Biochemist: The target is the serine/threonine protein kinase PrkC from Myxococcales: MSADTQVLESLAFLYLTFGHSTDGQLSADEMRLLAAKLREWAPESELGDIGELLRRSVGSYKAAKDKLGEARKITASLKGTLDDDQLRRVLSDLEGIAEADGQVIDEEKAFIEQTRASLGIL

The starting design is an 85-residue minibinder: SKKLKKKLKKQFRKDLKKYKKMYKKAEKAVKKRGKKEDLDLLDFLDFFKDFFENAEKNIDKYSEETLIFLIELSNQLMKNLKKLQ

Predicted starting complex, target first:
């Protein structure tokens, strides 16, 4: 079952937060990996449509003054939308993205742990 | 492989050259029409024009998978550029 556009945008924002995209500048490797993650959630989506969604999510991410605060709001919203297996997948994706840059900072680890607790998933 | 990677780099450079030519044509057409929706789509396509140009400058850093992604995405977005002409 494919996630709808709003869910995909929420996921993209979360993935950007954990990918250390502080200024919204994405390398081709980062963009490919982000696009690949979103295509797993929406496998019938064309890459061009994923690109447009990513452009909007990057814009929202750059504009957000409290990126972690916004990520917390998004996580809370996803709890009402996604089932437990989907939520576990989101947390696993975030952990994997945070670890992929070779450094997981304490703030990211704390956010993941807090998010698991707030969602009731351990 | 080295041979496939070299072929993919050449293909991406060719695609980017085409993308930039199509962008110029789309830009002229859209600015003449002045439609809000077309201007928004043009901004989206300009974002990826800049992205592809930066990727080309760093082209030797990328894996075969990333080069395939760049080729695939640029070609998908060229469909949008054609619609705007």
């Amino acid at each position: 079952m494919s996630a709808d556009t709003q869910v995909l945008e929420s996921l993209a924002f979360l993935y950007l937060t954990f990918g250390h995209s502080t200024d919204g500048q994405l390398s081709a490797d980062e963009m490919r990996l982000l696009a690949a993650k979103l295509r797993e959630w929406a496998p019938e989506s064309e890459l061009g449509d994923i690109g447009e969604l990513l452009r909007r999510s990057v814009g929202s991410y750059k504009a957000a003054k409290d990126k972690l605060g916004e990520a917390r709001k998004i996580t809370a919203s996803l709890k009402g939308t996604l089932d437990d297996d989907q939520l576990r997948r989101v947390l696993s994706d975030l952990e994997g993205i945070a670890e992929a840059d070779g450094q997981v900072i304490d703030e990211e680890k704390a956010f993941i742990e807090q998010t698991r607790a707030s969602l009731g998933i351990l | 492989s080295k041979k496939l990677k070299k072929k993919l780099k050449k293909q991406f450079r060719k695609d980017l050259k085409k993308y930039k030519k199509m962008y110029k044509k789309a830009e002229k057409a859209v600015k003449k029409r002045g439609k809000k929706e077309d201007l928004d789509l043009l901004d989206f396509l300009d974002f990826f024009k800049d992205f592809f140009e930066n990727a080309e400058k760093n082209i030797d850093k990328y894996s075969e998978e990333t080069l395939i992604f760049l080729i695939e995405l640029s070609n998908q977005l060229m469909k949008n550029l054609k619609k705007l002409q």

How does it sit?

Structural biologist: Both the structures and the changes in binding come from computation rather than measurement. The binder uses its second and third helices. Along helix 2, Phe44, Phe47, Phe48 and Phe51 cover a target surface that includes Ala28, Met31, Gly51, Arg55 and Val58. On helix 3, Phe69 rests against target Met31, Arg32, Ala35 and Leu47, while Thr66 hydrogen-bonds to target Asp29 and Arg32.

Biochemist: What happens when the binder carries Phe47Arg and Gln76Tyr?

Structural biologist: Predicted binding is far weaker. Phe47 lies against target Met31, Arg55 and Val58, while Gln76 grazes target Glu46, Leu47 and Gly48. Arginine may be unwelcome beside another arginine, but the variant cannot be placed reliably, and neither substitution can be singled out.

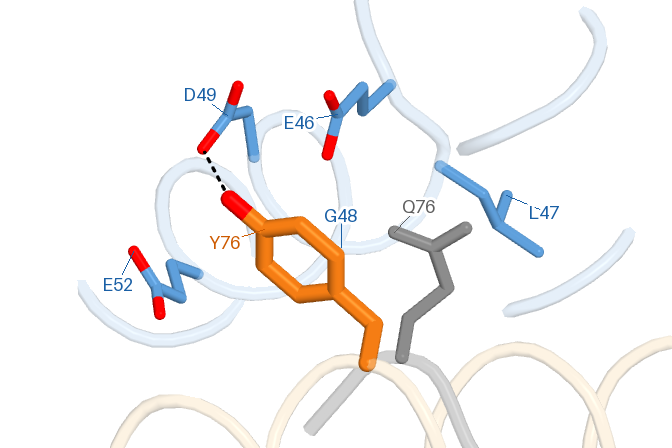
Gln76Tyr, with the old side chain gray, the new one orange, and target residues including Glu46, Leu47 and Gly48 blue. In every panel, a dashed line is a polar contact in that particular model; the discussion ignores those that don't recur across predictions.

Biochemist: And Tyr62Ser with Asn80His?

Structural biologist: That variant scores below the starting design. In the binder's loop, Tyr62 covers target Ala28 and Asp29, whereas serine hardly reaches Ala28. Position 80 makes no consistent contact either way, so the missing ring is the likelier cause.

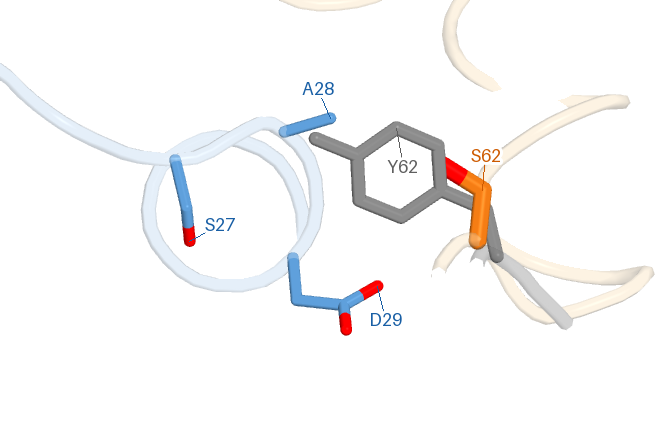
Tyr62Ser beside target Ser27, Ala28 and Asp29.

Biochemist: What about Phe51Ser and Glu65Arg?

Structural biologist: Together they are predicted to destabilize the complex severely, and no dependable pose emerges. Serine removes a ring that contacts target Ala28 and Met31, and arginine puts a positive charge where glutamate meets target Arg32. Either could contribute.

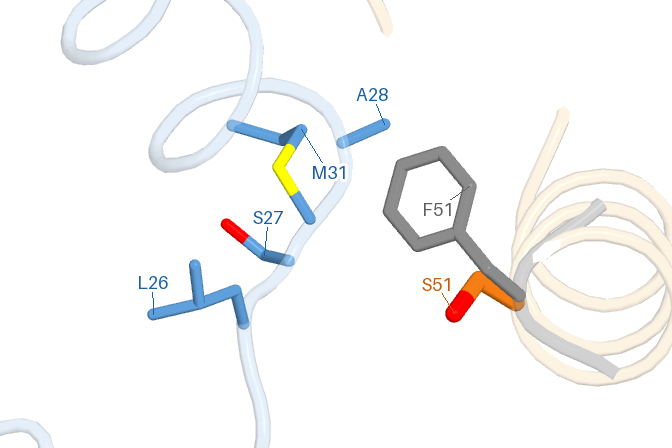
Phe51Ser overlaid on the earlier pose, with target Leu26, Ser27, Ala28 and Met31.

Biochemist: How do Phe47Tyr and Gln76Ala fare?

Structural biologist: They are predicted to improve binding, making this the running best. Tyr47 stays against target Arg55 but gives up Met31 and Val58, and Ala76 only brushes the target. Binder Asp43 also gains a salt bridge to Arg55, which may help, though the credit cannot be divided between the substitutions.

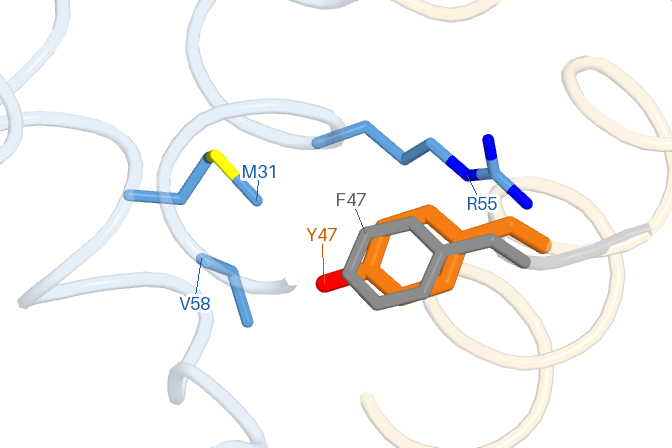
Phe47Tyr with target Met31, Arg55 and Val58.

Biochemist: From there, what does Tyr62Phe do?

Structural biologist: Predicted binding is essentially unchanged, so tyrosine stays. Both rings cover target Ala28 and Asp29, suggesting that the hydroxyl adds little.

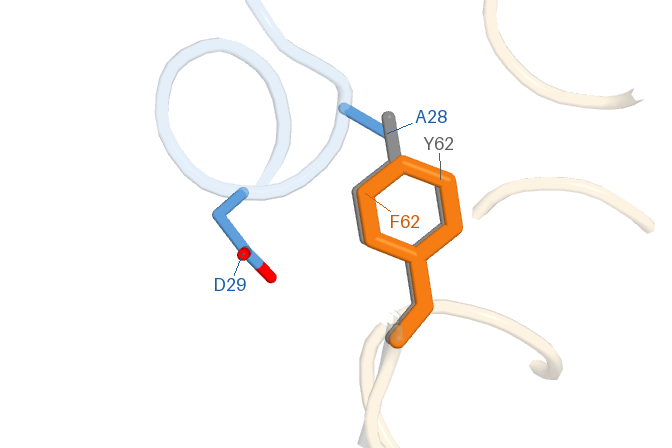
Tyr62Phe beside target Ala28 and Asp29.

Biochemist: And Phe69Ile?

Structural biologist: It is computed to be highly unfavorable. Phe69 spans target Met31, Arg32 and Ala35, and with isoleucine the binder's placement becomes uncertain. A shorter, branched side chain probably cannot replace that broad ring, despite being hydrophobic.

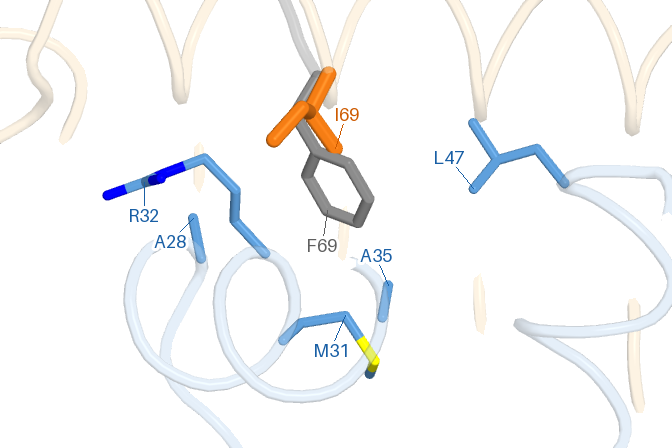
Phe69Ile overlaid on the earlier pose, with target Met31, Arg32, Ala35 and Leu47.

Biochemist: What if Phe51Ser is paired with Leu70Val?

Structural biologist: The variant scores below the running best. Ser51 keeps target Met31 but loses Ala28, and Val70 only skims Ala28, where leucine sits snugly. Both substitutions seem to thin the nonpolar cover over the same small residue.

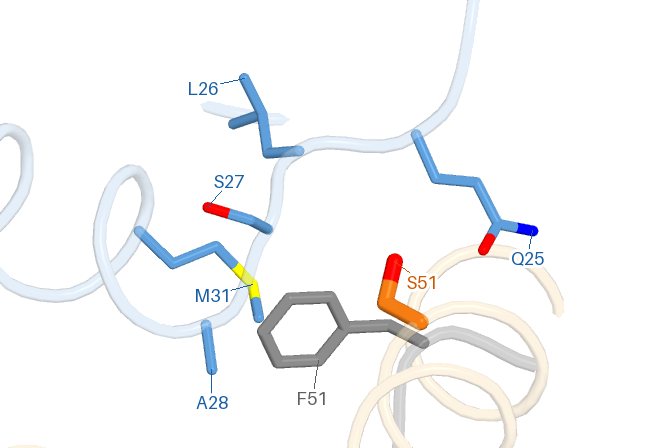
Phe51Ser near target Leu26, Ala28 and Met31.

Biochemist: How about Tyr47Leu?

Structural biologist: It is predicted to impair binding greatly. Tyrosine lies against target Arg55, while the leucine variant has no trustworthy pose. An aromatic face suits arginine's flat, charged group, which may be what leucine lacks.

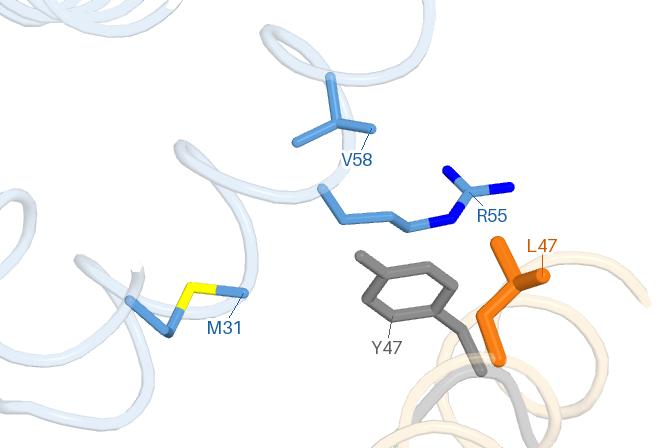
Tyr47Leu with target Met31, Arg55 and Val58.

Biochemist: What does Ala76Arg do?

Structural biologist: Predicted binding is weaker. Alanine only grazes target Leu47 and Gly48, whereas arginine forms a salt bridge with target Glu46. However, binder Leu77 loses contact with Gly48. An exposed ion pair competes with water and may not repay the lost packing.

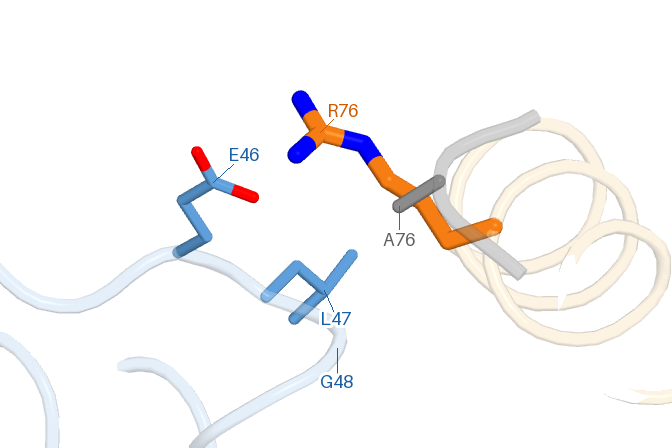
Ala76Arg beside target Glu46, Leu47 and Gly48.

Biochemist: And Phe51Tyr with Leu73Ile?

Structural biologist: The pair is computed to be unfavorable. Tyr51 keeps target Met31 but trades Ala28 for Leu26, and Ile73 still meets target Leu47. Binder Glu65 loses its salt bridge to target Arg32. The added hydroxyl or the altered branching may shift the fit.

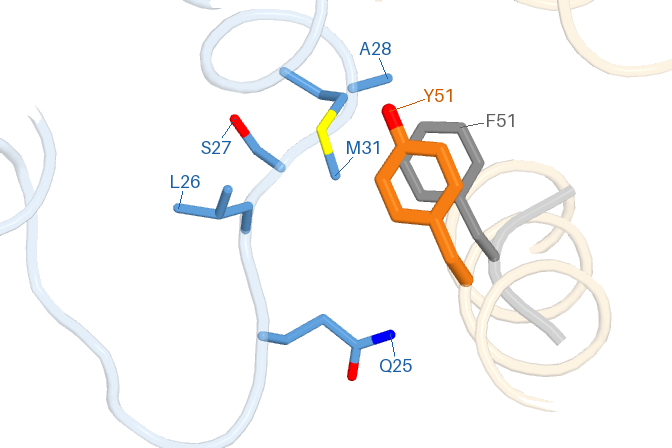
Phe51Tyr near target Leu26, Ala28 and Met31.

Biochemist: What comes of Asp43Tyr and Asn54Asp?

Structural biologist: They score about level with the running best and are not kept. Position 43 loses its salt bridge to target Arg55, and position 54 its faint contact with target Gln25. That bridge therefore looks dispensable.

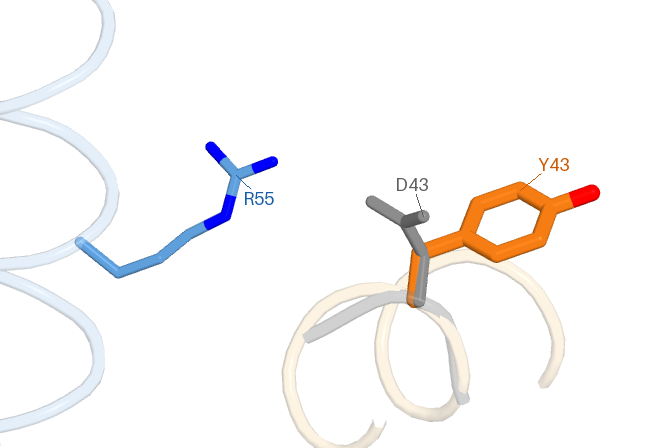
Asp43Tyr with target Arg55.

Biochemist: And Phe51Val with Glu72Tyr?

Structural biologist: That variant scores far below the running best. Val51 loses target Ala28 and merely brushes Gln25, Leu26 and Met31. Tyr72 contacts target Leu47 more fully than glutamate does, but binder Asp43 and Leu77 lose their partners, Arg55 and Gly48. Losing the Phe51 ring plausibly contributes, though it is not isolated here.

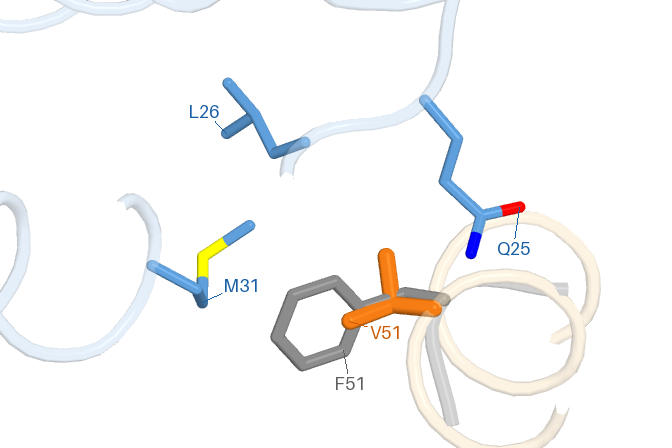
Phe51Val, with the old binder overlaid on the new pose, near target Gln25, Leu26 and Met31.

Biochemist: What about Leu41Ile and Leu73Met?

Structural biologist: They are predicted to stabilize the complex, and both carry forward. Ile41 gains a glancing contact with target Glu52, and Met73 retains target Leu47. The clearer change is at binder Tyr47, which now meets target Met31 and Val58 and hydrogen-bonds to the Gly24 backbone. The pair may let the helices settle more closely onto the target.

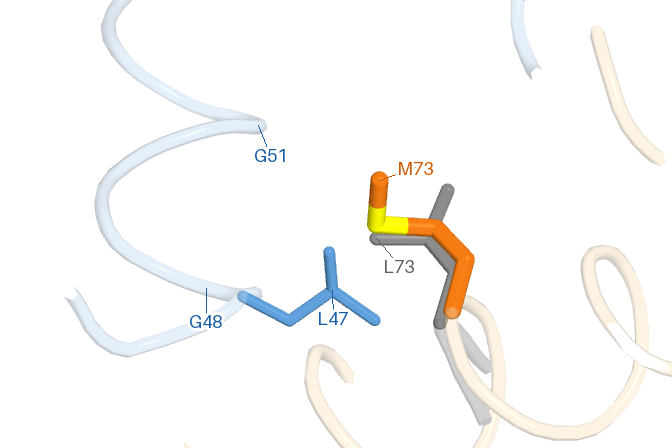
Leu73Met beside target Leu47, Gly48 and Gly51.

Biochemist: What does Lys7Arg do?

Structural biologist: It is computed to be neutral, and lysine stays. Position 7 is on helix 1, where neither side chain steadily engages the target.

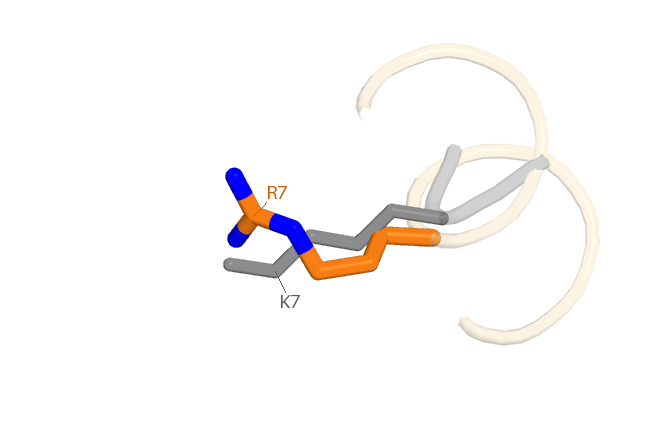
Lys7Arg, with no target residue close enough to draw.

Biochemist: How do Phe48Leu and Glu65Tyr fare?

Structural biologist: Predicted binding is much weaker. Leu48 loses the ring's contacts with target Met31 and Gly51. Tyr65 still touches target Arg32 but, being uncharged, cannot form the salt bridge. Binder Phe44 and Tyr47 exchange some partners and Asp43 loses its bridge, so the disturbance appears to spread along helix 2.

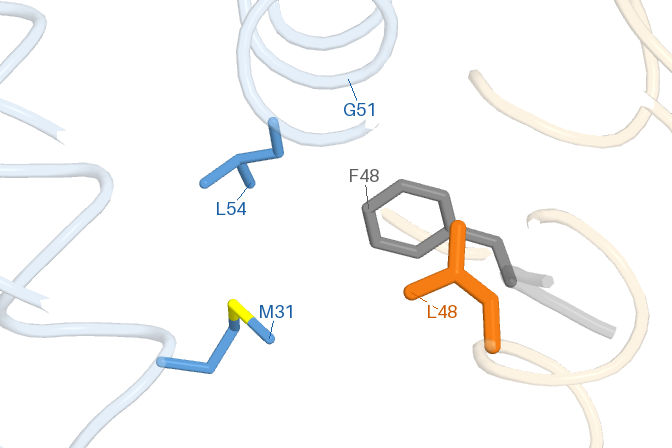
Phe48Leu with target Met31, Gly51 and Leu54.

Biochemist: And Phe44Gln?

Structural biologist: It scores above the running best and is kept. Phenylalanine lies across target Gly51, Glu52 and Arg55, whereas glutamine hydrogen-bonds to Arg55 and reaches Gly59. Binder Ile41 and Leu45 now also contact Arg55, and Asp43 switches its salt bridge to target Lys62. Binder Tyr47 gives up Gly24 and Met31, but the closer fit around Arg55 apparently outweighs that.

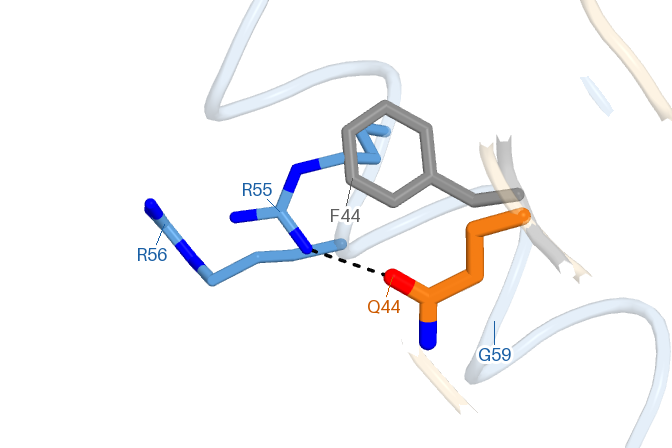
Phe44Gln, with the old binder overlaid on the new pose, near target Arg55, Arg56 and Gly59.

Biochemist: Which design is best overall?

Structural biologist: The one carrying Leu41Ile, Phe44Gln, Phe47Tyr, Leu73Met and Gln76Ala. It scores far above the start, and its interface is predicted with confidence: SKKLKKKLKKQFRKDLKKYKKMYKKAEKAVKKRGKKEDLDILDQLDYFKDFFENAEKNIDKYSEETLIFLIEMSNALMKNLKKLQ

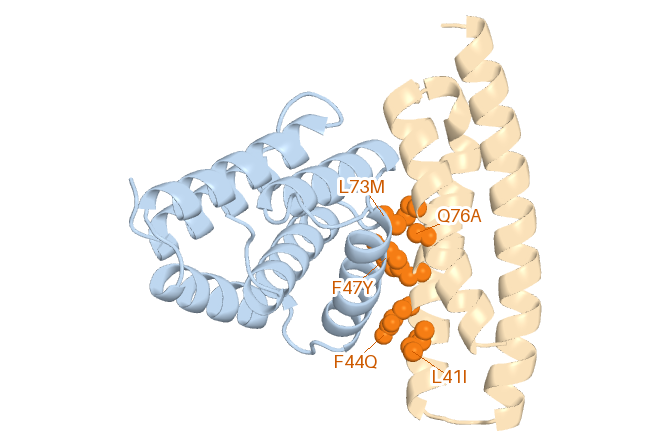
The whole final complex, with the target pale blue, the binder pale orange, and side chains that differ from the start as orange spheres.

Biochemist: So what does this target want from a binder?

Structural biologist: The predictions favor aromatic packing bordered by polar partners. Binder Phe51 and Phe69 cover target Met31, while Phe51, Leu70 and a ring at 62 surround target Ala28. Binder Thr66 hydrogen-bonds to target Asp29 and Arg32, Glu65 offers Arg32 a negative charge, and flexible Met73 lies against target Leu47 and Gly51.

Around target Arg55, they favor hydrogen-bonding Gln44 flanked by nonpolar Ile41, Leu45 and Phe48. Binder position 47 suits an aromatic residue, with tyrosine finally contacting target Val58 and hydrogen-bonding to His20.

They argue against leucine at 47, isoleucine at 69 and arginine at 76. Paired substitutions also suggest, less firmly, leaving Phe48, Phe51, Glu65 and the ring at 62 in place.